Target, an alpha/beta hydrolase fold protein from rosids: MSNCYLMGSSAGGNIAYQAGLRCAATVDEFDFDELKIKGLILHQPFFGGSQRTNLELRLENDRALPLKANDLMWEFALPEGVGRDHKFCNPMVMDEGDDECFNEIKRLRWKILLTGCYGDPLIDRRAEFVMMLRSKGVDVVEYFGEGFHGMELLEPSKDGPLFEQIGYFINQC

Starting binder, a 66-residue minibinder: PRRRVLVPPADFLVGGADADATDAEVEYDDDSLTVTLFFPDGRVREYTFYREDGRKRRREREYRRR

The predicted pose of the binder on its target:
């Protein structure tokens, strides 16, 4: 029996979350006999929203993820006429289908690891996201360290603590 | 003036095209954004996102580094 996790970083973290919801909602429709998904590993997931957070404003000119670049990325990633409060951008926007996914995640006993850096302009969005997941009964483990958005990609020599925490998380499940 | 982002969440814009890339750069100005991917074989791929007559447009360009 093999255990696995859906994992992603930045935009990939958002994608891993969305794929995770879809996988949980369809687990009974697919044959997962050889592979059991046990949770999600979301490193600095790229989430947004139309309302600014305190850190997004305070770190408006952040060298790694300035607010203007963030906004342009969303403008061109979203379909025409779709704003930043679409659920693909803002995970706080949900419908009844999402509640069913959270119920399945609880039933399947998935755990979610959320990681990131304190200097990331998006950190307030991560705090809101964790609180929402916990309010739905989802088991969330947090790990944050010093750094900026994308630090481990730009400075690979600093990725040791991240991989160590991923290892701890996987071995505990 | 164009500005450079150090770490881009570019996967939304280029999909899986960056799978084999060794480096990426993002530049932007007030209303446009360019993602540049660098590949091991020296290929460079540029994706420019902009608006023209109110419509979202995408331009792709590929060339080789020396």

The site combines a helical stretch of the target, Lys68 to Ala77, with its flanking loops and nearby residues such as Ser10, Ala11, Phe46 and His149. The binder meets it with its first helix and several strands. All structures and binding effects here are computed, not measured. Each design applies changes to the parent sequence, the best so far, and is compared with it.

## Design 1

What do p.Arg4Ala, p.Pro8Ala and p.Phe12Met do to the starting binder?

Result: The design ranks better and becomes the parent sequence. In the binder's helix, Met12 keeps phenylalanine's contacts with target Ala11, Phe46, Trp74 and Ala77, trading Asn14 and Ile15 for Met73. Its flexible chain may suit this nonpolar patch. Binder Ala4 packs on target Pro66, and binder Leu6 gains a backbone hydrogen bond with target Ala64. No single change can be credited.

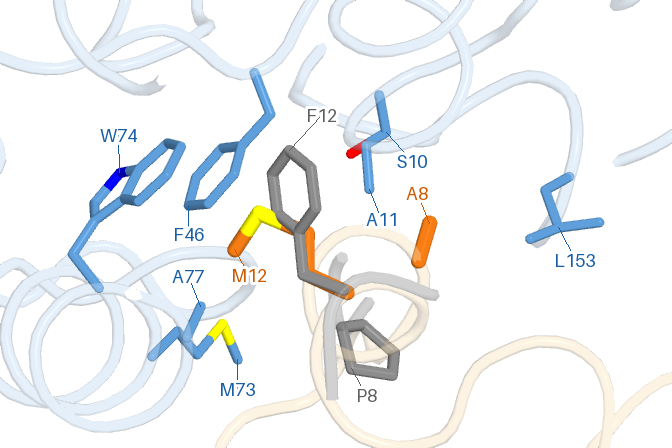
Changes p.Phe12Met and p.Pro8Ala near target Ser10, Phe46 and Trp74, with old side chains gray, new ones orange and target residues blue. Dashes in these pictures mark polar contacts in a single prediction; the text follows the consensus of the predictions, so the two can differ.

## Design 2

How do the larger side chains of p.Ala8Leu and p.Val26Phe fare?

Result: The pair is predicted to be deleterious. Binder Leu8, in a loop, only grazes target Ser10, while strand residue Phe26 meets target Met73 just as valine does. The added bulk finds no new partner, and the bond to target Ala64 disappears.

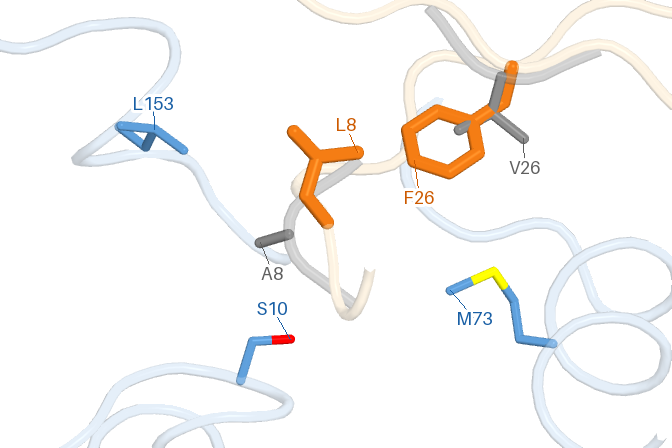
Changes p.Ala8Leu and p.Val26Phe with target Ser10, Met73 and Leu153.

## Design 3

What follows from p.Asp31Asn and p.Leu33Tyr?

Result: This design ranks far worse. Binder position 31 stays peripheral. On the third strand, Tyr33 adds target Phe76 to leucine's partners, Leu72 and Met73. However, the binder's helix loses contacts with target Met73 and Phe46, and the Ala64 bond goes, so the larger ring may disturb neighboring packing.

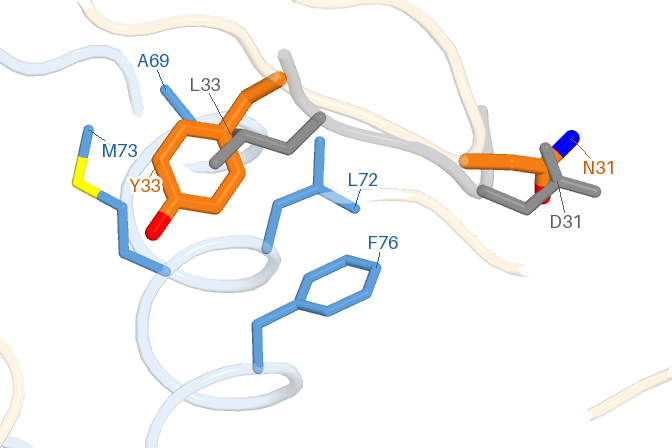
Changes p.Leu33Tyr and p.Asp31Asn with target Leu72, Met73 and Phe76.

## Design 4

What is the effect of p.Leu6Glu, p.Pro9Ala and p.Phe49Tyr?

Result: Together they are predicted to be deleterious. Binder Glu6 loses leucine's bond to target Ala64 and its packing on His149 and Gly150. Binder Ala9 retains target Met73 but gives up Phe46 and His149. Binder Tyr49 still meets target Phe76, so the losses at 6 and 9 are the likelier cause.

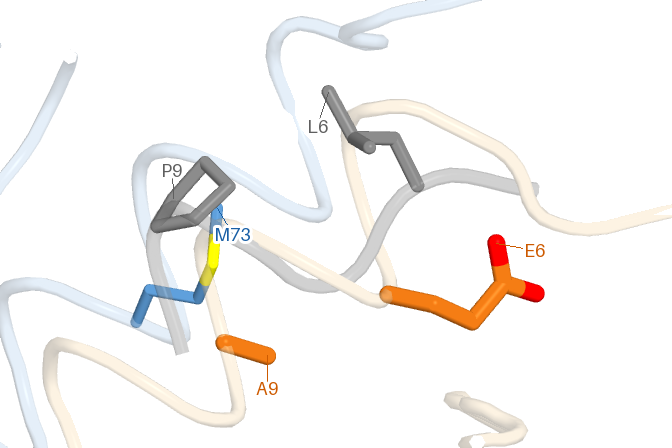
Changes p.Pro9Ala and p.Leu6Glu near target Met73, with the old binder laid onto the new pose.

## Design 5

How does the binder respond to p.Pro9Tyr and p.Asp30Glu?

Result: It ranks worse. Binder Tyr9 keeps target Phe46 and Met73, reaches Leu65 and Ala69, and hydrogen-bonds to Asn70. Binder Glu30 preserves the backbone bond to target Lys68. Contacts with target His149, Ala64 and Ala77 are lost, suggesting that the ring fits at its neighbors' expense.

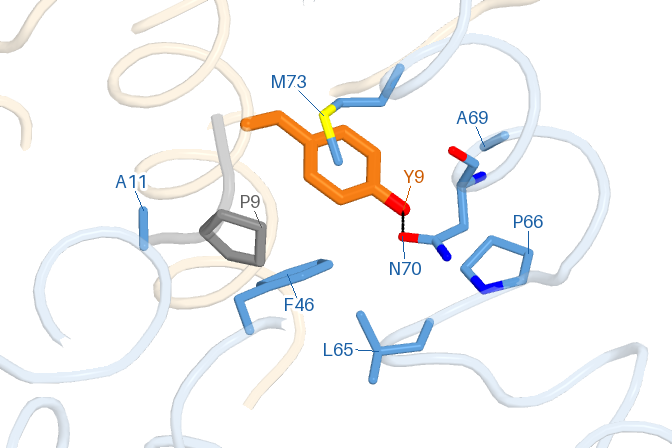
Change p.Pro9Tyr with target Phe46, Leu65, Asn70 and Met73.

## Design 6

What happens with p.Tyr28His and p.Asp31Glu?

Result: The prediction is deleterious. On the binder's second strand, His28 keeps target Lys68, Ala69 and Leu72 but loses Pro66; the smaller, more polar ring probably covers this surface less well. Binder Glu31 remains marginal, and the bond to target Ala64 is lost.

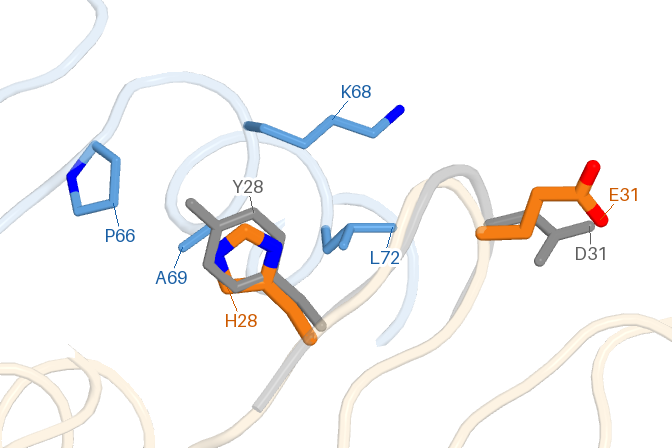
Changes p.Tyr28His and p.Asp31Glu with target Pro66, Lys68, Ala69 and Leu72.

## Design 7

Where do p.Ala8Ile, p.Asp30Pro and p.Arg51Phe lead?

Result: The design ranks far worse, and its placement on the target is too uncertain to read contacts from. Proline lacks a backbone NH, which could upset binder Asp30's bond to target Lys68. Phenylalanine cannot replace binder Arg51's salt bridges with target Glu75 and Glu80. Either could contribute, as could bulk at binder position 8.

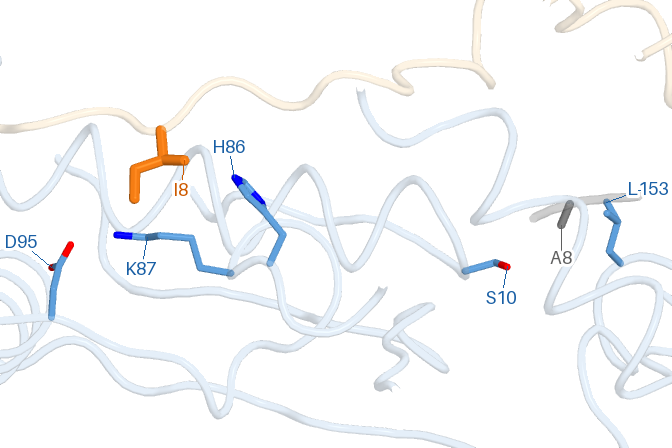
Change p.Ala8Ile near target Ser10 and Leu153, with the variant laid onto the earlier design's pose.

## Design 8

What comes of p.Arg2Lys, p.Val5Ala and p.Tyr28Phe?

Result: The set is predicted to be neutral, and the parent sequence stays. Binder Phe28 keeps all of tyrosine's partners, so the hydroxyl seems dispensable. Binder Lys2 makes no lasting contact, and Ala5 moves from target Arg63 to Ala64 and Leu154. Binder Leu6 loses its bond to target Ala64 here too, so that loss need not lower the ranking.

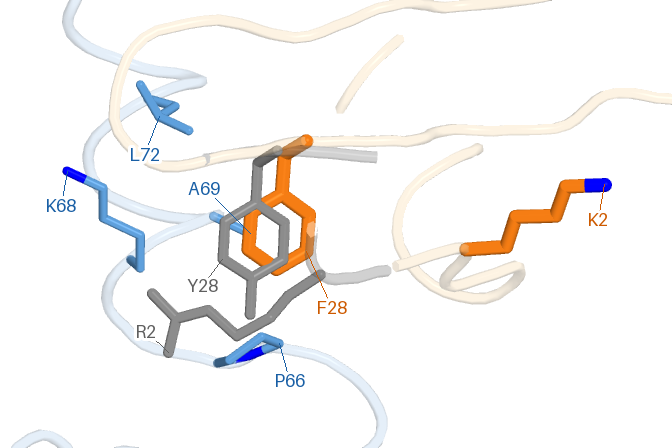
Changes p.Tyr28Phe and p.Arg2Lys with target Pro66, Lys68, Ala69 and Leu72.

## Design 9

How does p.Tyr28His fare alongside p.Asp31Ser and p.Phe49Tyr?

Result: The combination ranks worse. Binder Ser31 and Tyr49 keep their predecessors' contacts, while His28 again misses target Pro66 and the Ala64 bond goes. The repetition points toward histidine, though it is never tested alone.

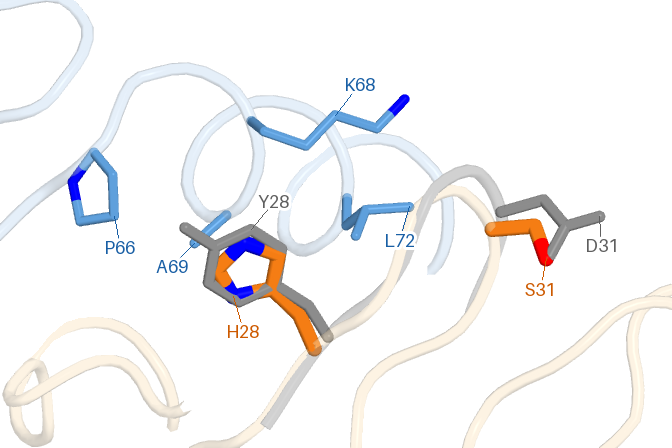
Changes p.Tyr28His and p.Asp31Ser with target Pro66, Lys68, Ala69 and Leu72.

## Design 10

What do p.Leu6Thr and p.Asp11Gly bring?

Result: They are predicted to be beneficial and enter the parent sequence. Binder Thr6 keeps the backbone bond to target Ala64, packs on Ala64 and Leu65, and hydrogen-bonds to the His149 backbone. A compact polar side chain may suit this spot between target loops. Binder Ala8 gains a backbone bond to target Ser10. Binder Gly11 only skims the target, but its share cannot be separated.

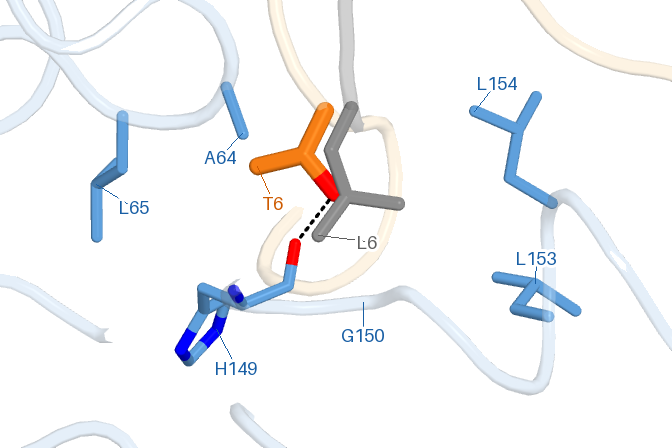
Change p.Leu6Thr with target Ala64, Leu65 and His149.

## Design 11

What is the outcome of p.Val5Phe with p.Leu33Tyr?

Result: The design ranks far worse. The binder shifts, and its Phe5 exchanges valine's packing on target Pro66 and Ala69 for a backbone bond with Arg63. Binder Tyr33 again reaches target Phe76, while Thr6 loses its packing and Met12 leaves target Trp74. Crowding by either ring is plausible.

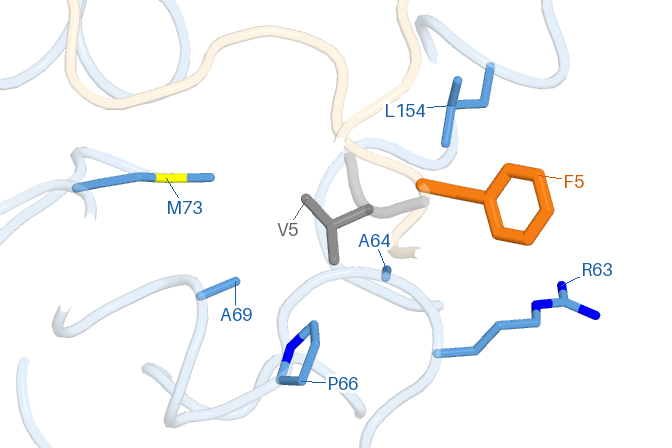
Change p.Val5Phe with target Arg63, Pro66 and Ala69.

## Design 12

How do p.Pro9Phe and p.Leu13Ile affect the helix?

Result: They are predicted to be strongly deleterious. Binder Phe9 gains target Ala11 and Ala77 but loses His149. Binder Ile13 keeps only target Ala77, giving up leucine's Met73 and Phe76, and the Ala64 bond breaks. Both replacements are hydrophobic, so shape appears to matter here.

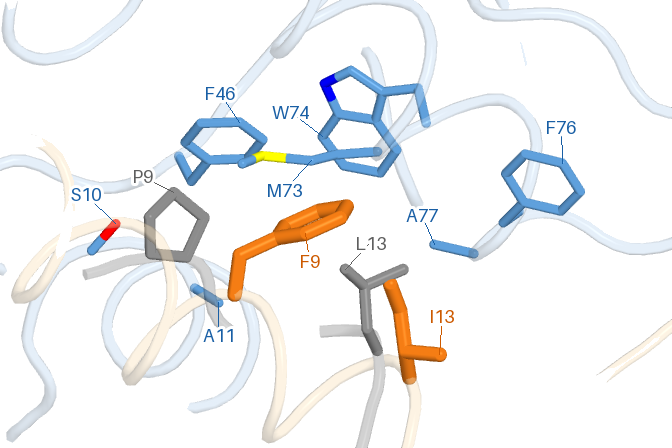
Changes p.Pro9Phe and p.Leu13Ile with target Phe46, Met73, Phe76 and Ala77.

## Design 13

What do p.Thr6Met and p.Lys56Gly do?

Result: This pair ranks far worse. Binder Met6 packs on target Ala64, Ala69 and Met73 but lacks threonine's hydrogen bonds. On the fifth strand, Gly56 has no side chain to replace lysine's bonds to the backbone of target Glu75, Leu78 and Pro79. Binder Arg51 also loses target Glu80. Polar anchoring thus suffers in both regions.

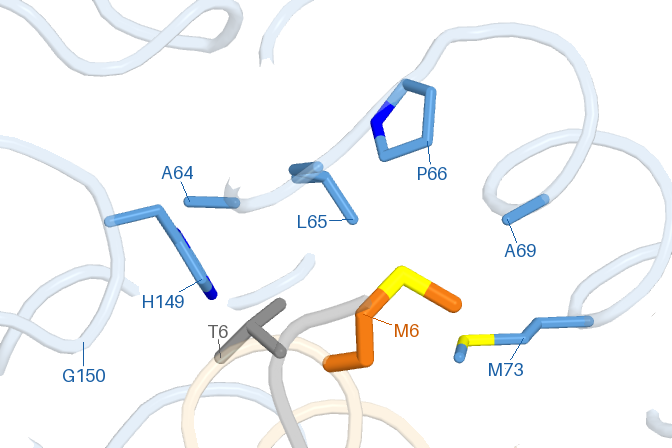
Change p.Thr6Met with target Ala64, Ala69, Met73 and His149.

## Design 14

What happens with p.Ala8Asp, p.Phe49Asn and p.Lys56Arg?

Result: The three are predicted to be deleterious. Binder Asp8 exchanges the backbone bond to target Ser10 for bonds to Ser9 and Gln44, and Arg56 keeps most of lysine's contacts. Binder Asn49 still touches target Phe76, but a small amide is probably a poorer partner for that ring. The contacts single out no cause.

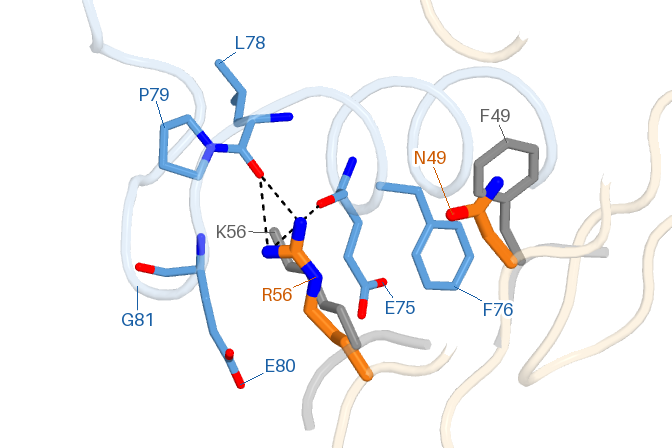
Changes p.Lys56Arg and p.Phe49Asn with target Glu75, Phe76, Leu78 and Glu80.

## Design 15

How do p.Gly11Ala and p.Met12Asp fare?

Result: The design ranks far worse. Binder position 11 stays marginal, while Asp12 loses methionine's packing on target Ala11, Phe46 and Trp74. A short, charged side chain is costly to remove from water and probably leaves this nonpolar patch unfilled.

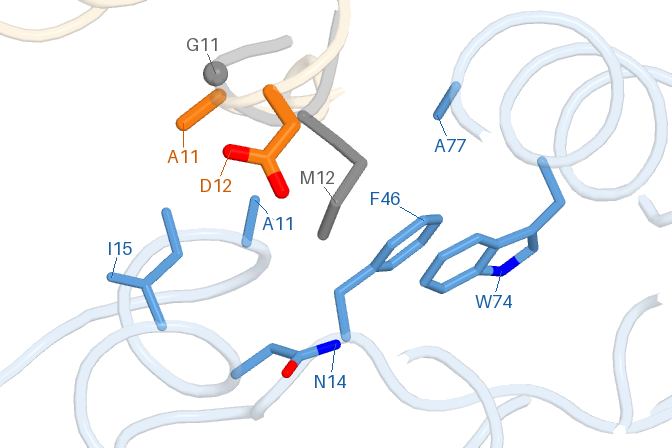
Changes p.Met12Asp and p.Gly11Ala with target Ala11, Phe46 and Trp74.

## Design 16

What follows from p.Val5Ala and p.Glu25Ser?

Result: The pair is predicted to be beneficial and is carried into the parent sequence. Binder Ala5 only brushes target Pro66 and Ala69, where valine packs, and strand position 25 has no lasting target contact before or after. The contacts do not explain the gain.

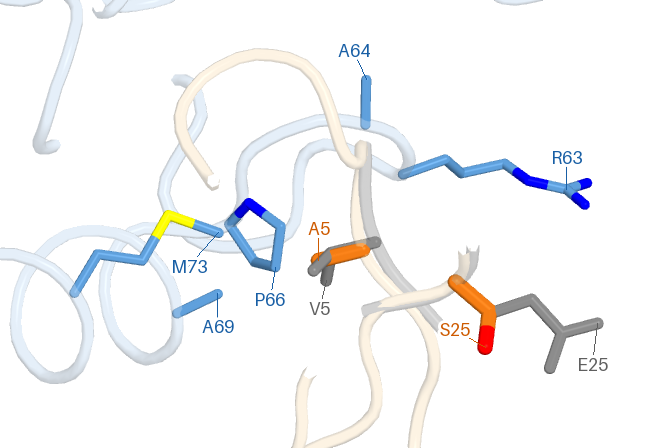
Changes p.Val5Ala and p.Glu25Ser with target Arg63, Pro66 and Ala69.

## Design 17

What is the effect of p.Ala8Phe and p.Leu13Phe?

Result: The design ranks worse. Binder Phe8 keeps the bond to target Ser10 and adds packing on Gly150, Leu153 and Leu154, while Phe13 retains leucine's partners. Yet binder Val7, Pro9 and Met12 lose target Leu153, His149 and Ala11, respectively, so the rings may displace useful neighbors.

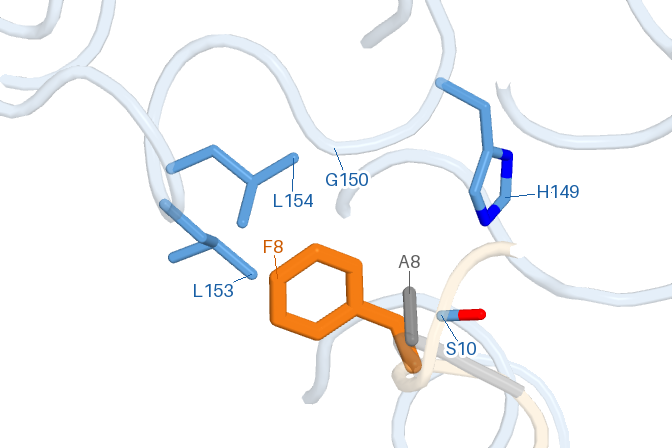
Change p.Ala8Phe with target Ser10, Gly150, Leu153 and Leu154.

## Design 18

Where do p.Ala4Glu and p.Leu13Asn lead?

Result: The prediction is strongly deleterious. Binder Glu4, like alanine, merely grazes target Arg63. Binder Asn13 loses all of leucine's packing on target Met73, Phe76 and Ala77, and Thr6 and Val7 lose packing too. A polar amide likely suits that oily surface poorly.

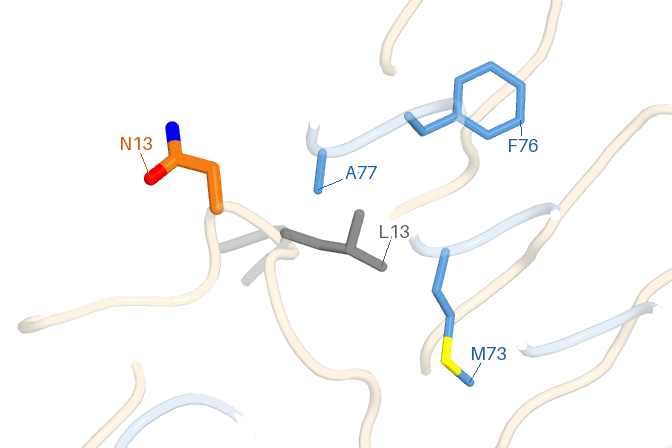
Change p.Leu13Asn with target Met73, Phe76 and Ala77.

## Design 19

What does p.Ala5Arg do together with p.Met12Asp?

Result: The design ranks far worse. Binder Arg5 gains a backbone bond with target Arg63 and packs on Leu154. Binder Asp12 keeps only target Ala11, losing Phe46, Trp74 and Phe88, and the Ser10 bond disappears. As in design 15, charge at this aromatic patch is the likely problem.

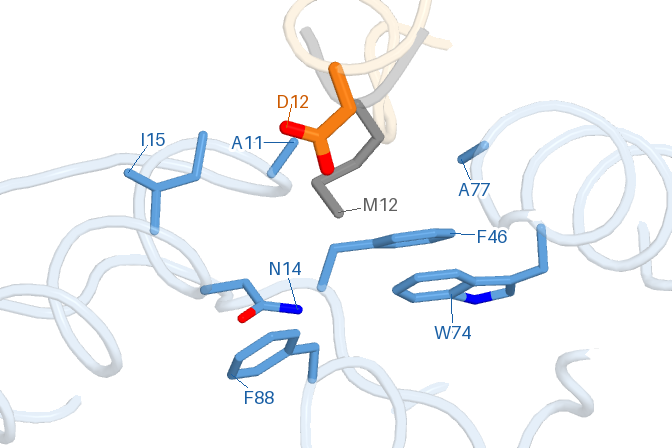
Change p.Met12Asp with target Ala11, Phe46, Trp74 and Phe88.

## What this target wants

Design 16 is the overall best, ranking far better than the start, with a confidently predicted interface. It carries p.Arg4Ala, p.Val5Ala, p.Leu6Thr, p.Pro8Ala, p.Asp11Gly, p.Phe12Met and p.Glu25Ser.

Final sequence: PRRAATVAPAGMLVGGADADATDASVEYDDDSLTVTLFFPDGRVREYTFYREDGRKRRREREYRRR

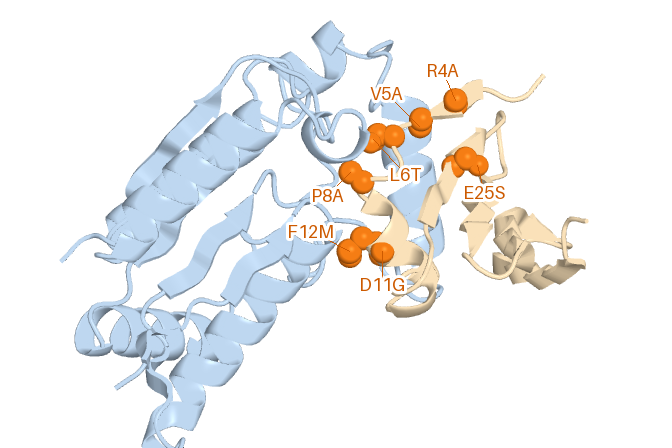
The whole final complex, with the target pale blue, the binder pale orange and side chains that differ from the start as orange spheres.

The predictions favor a hydrophobic core of moderate size: binder Pro9 against target Phe46, Met73 and His149; Met12 against Phe46, Trp74 and Phe88; and Leu13 against Met73, Phe76 and Ala77. On the binder's strands, they favor tyrosine or phenylalanine at 28 over target Pro66, leucine at 33 against Leu72 and Met73, and phenylalanine at 49 against Phe76.

Around this core, they favor polar anchors: backbone bonds from binder Thr6, Ala8 and Asp30 to target Ala64, Ser10 and Lys68, and positive side chains at binder 51 and 56 facing target Glu75 and Glu80.

Because changes come in groups, each attribution is an inference. The patterns to avoid in the binder are charged or polar residues at 12 and 13, bulk at 5, 8, 9 and 33, histidine at 28, and removal of the polar anchors. New contacts from a larger side chain often come at the cost of those its neighbors already make.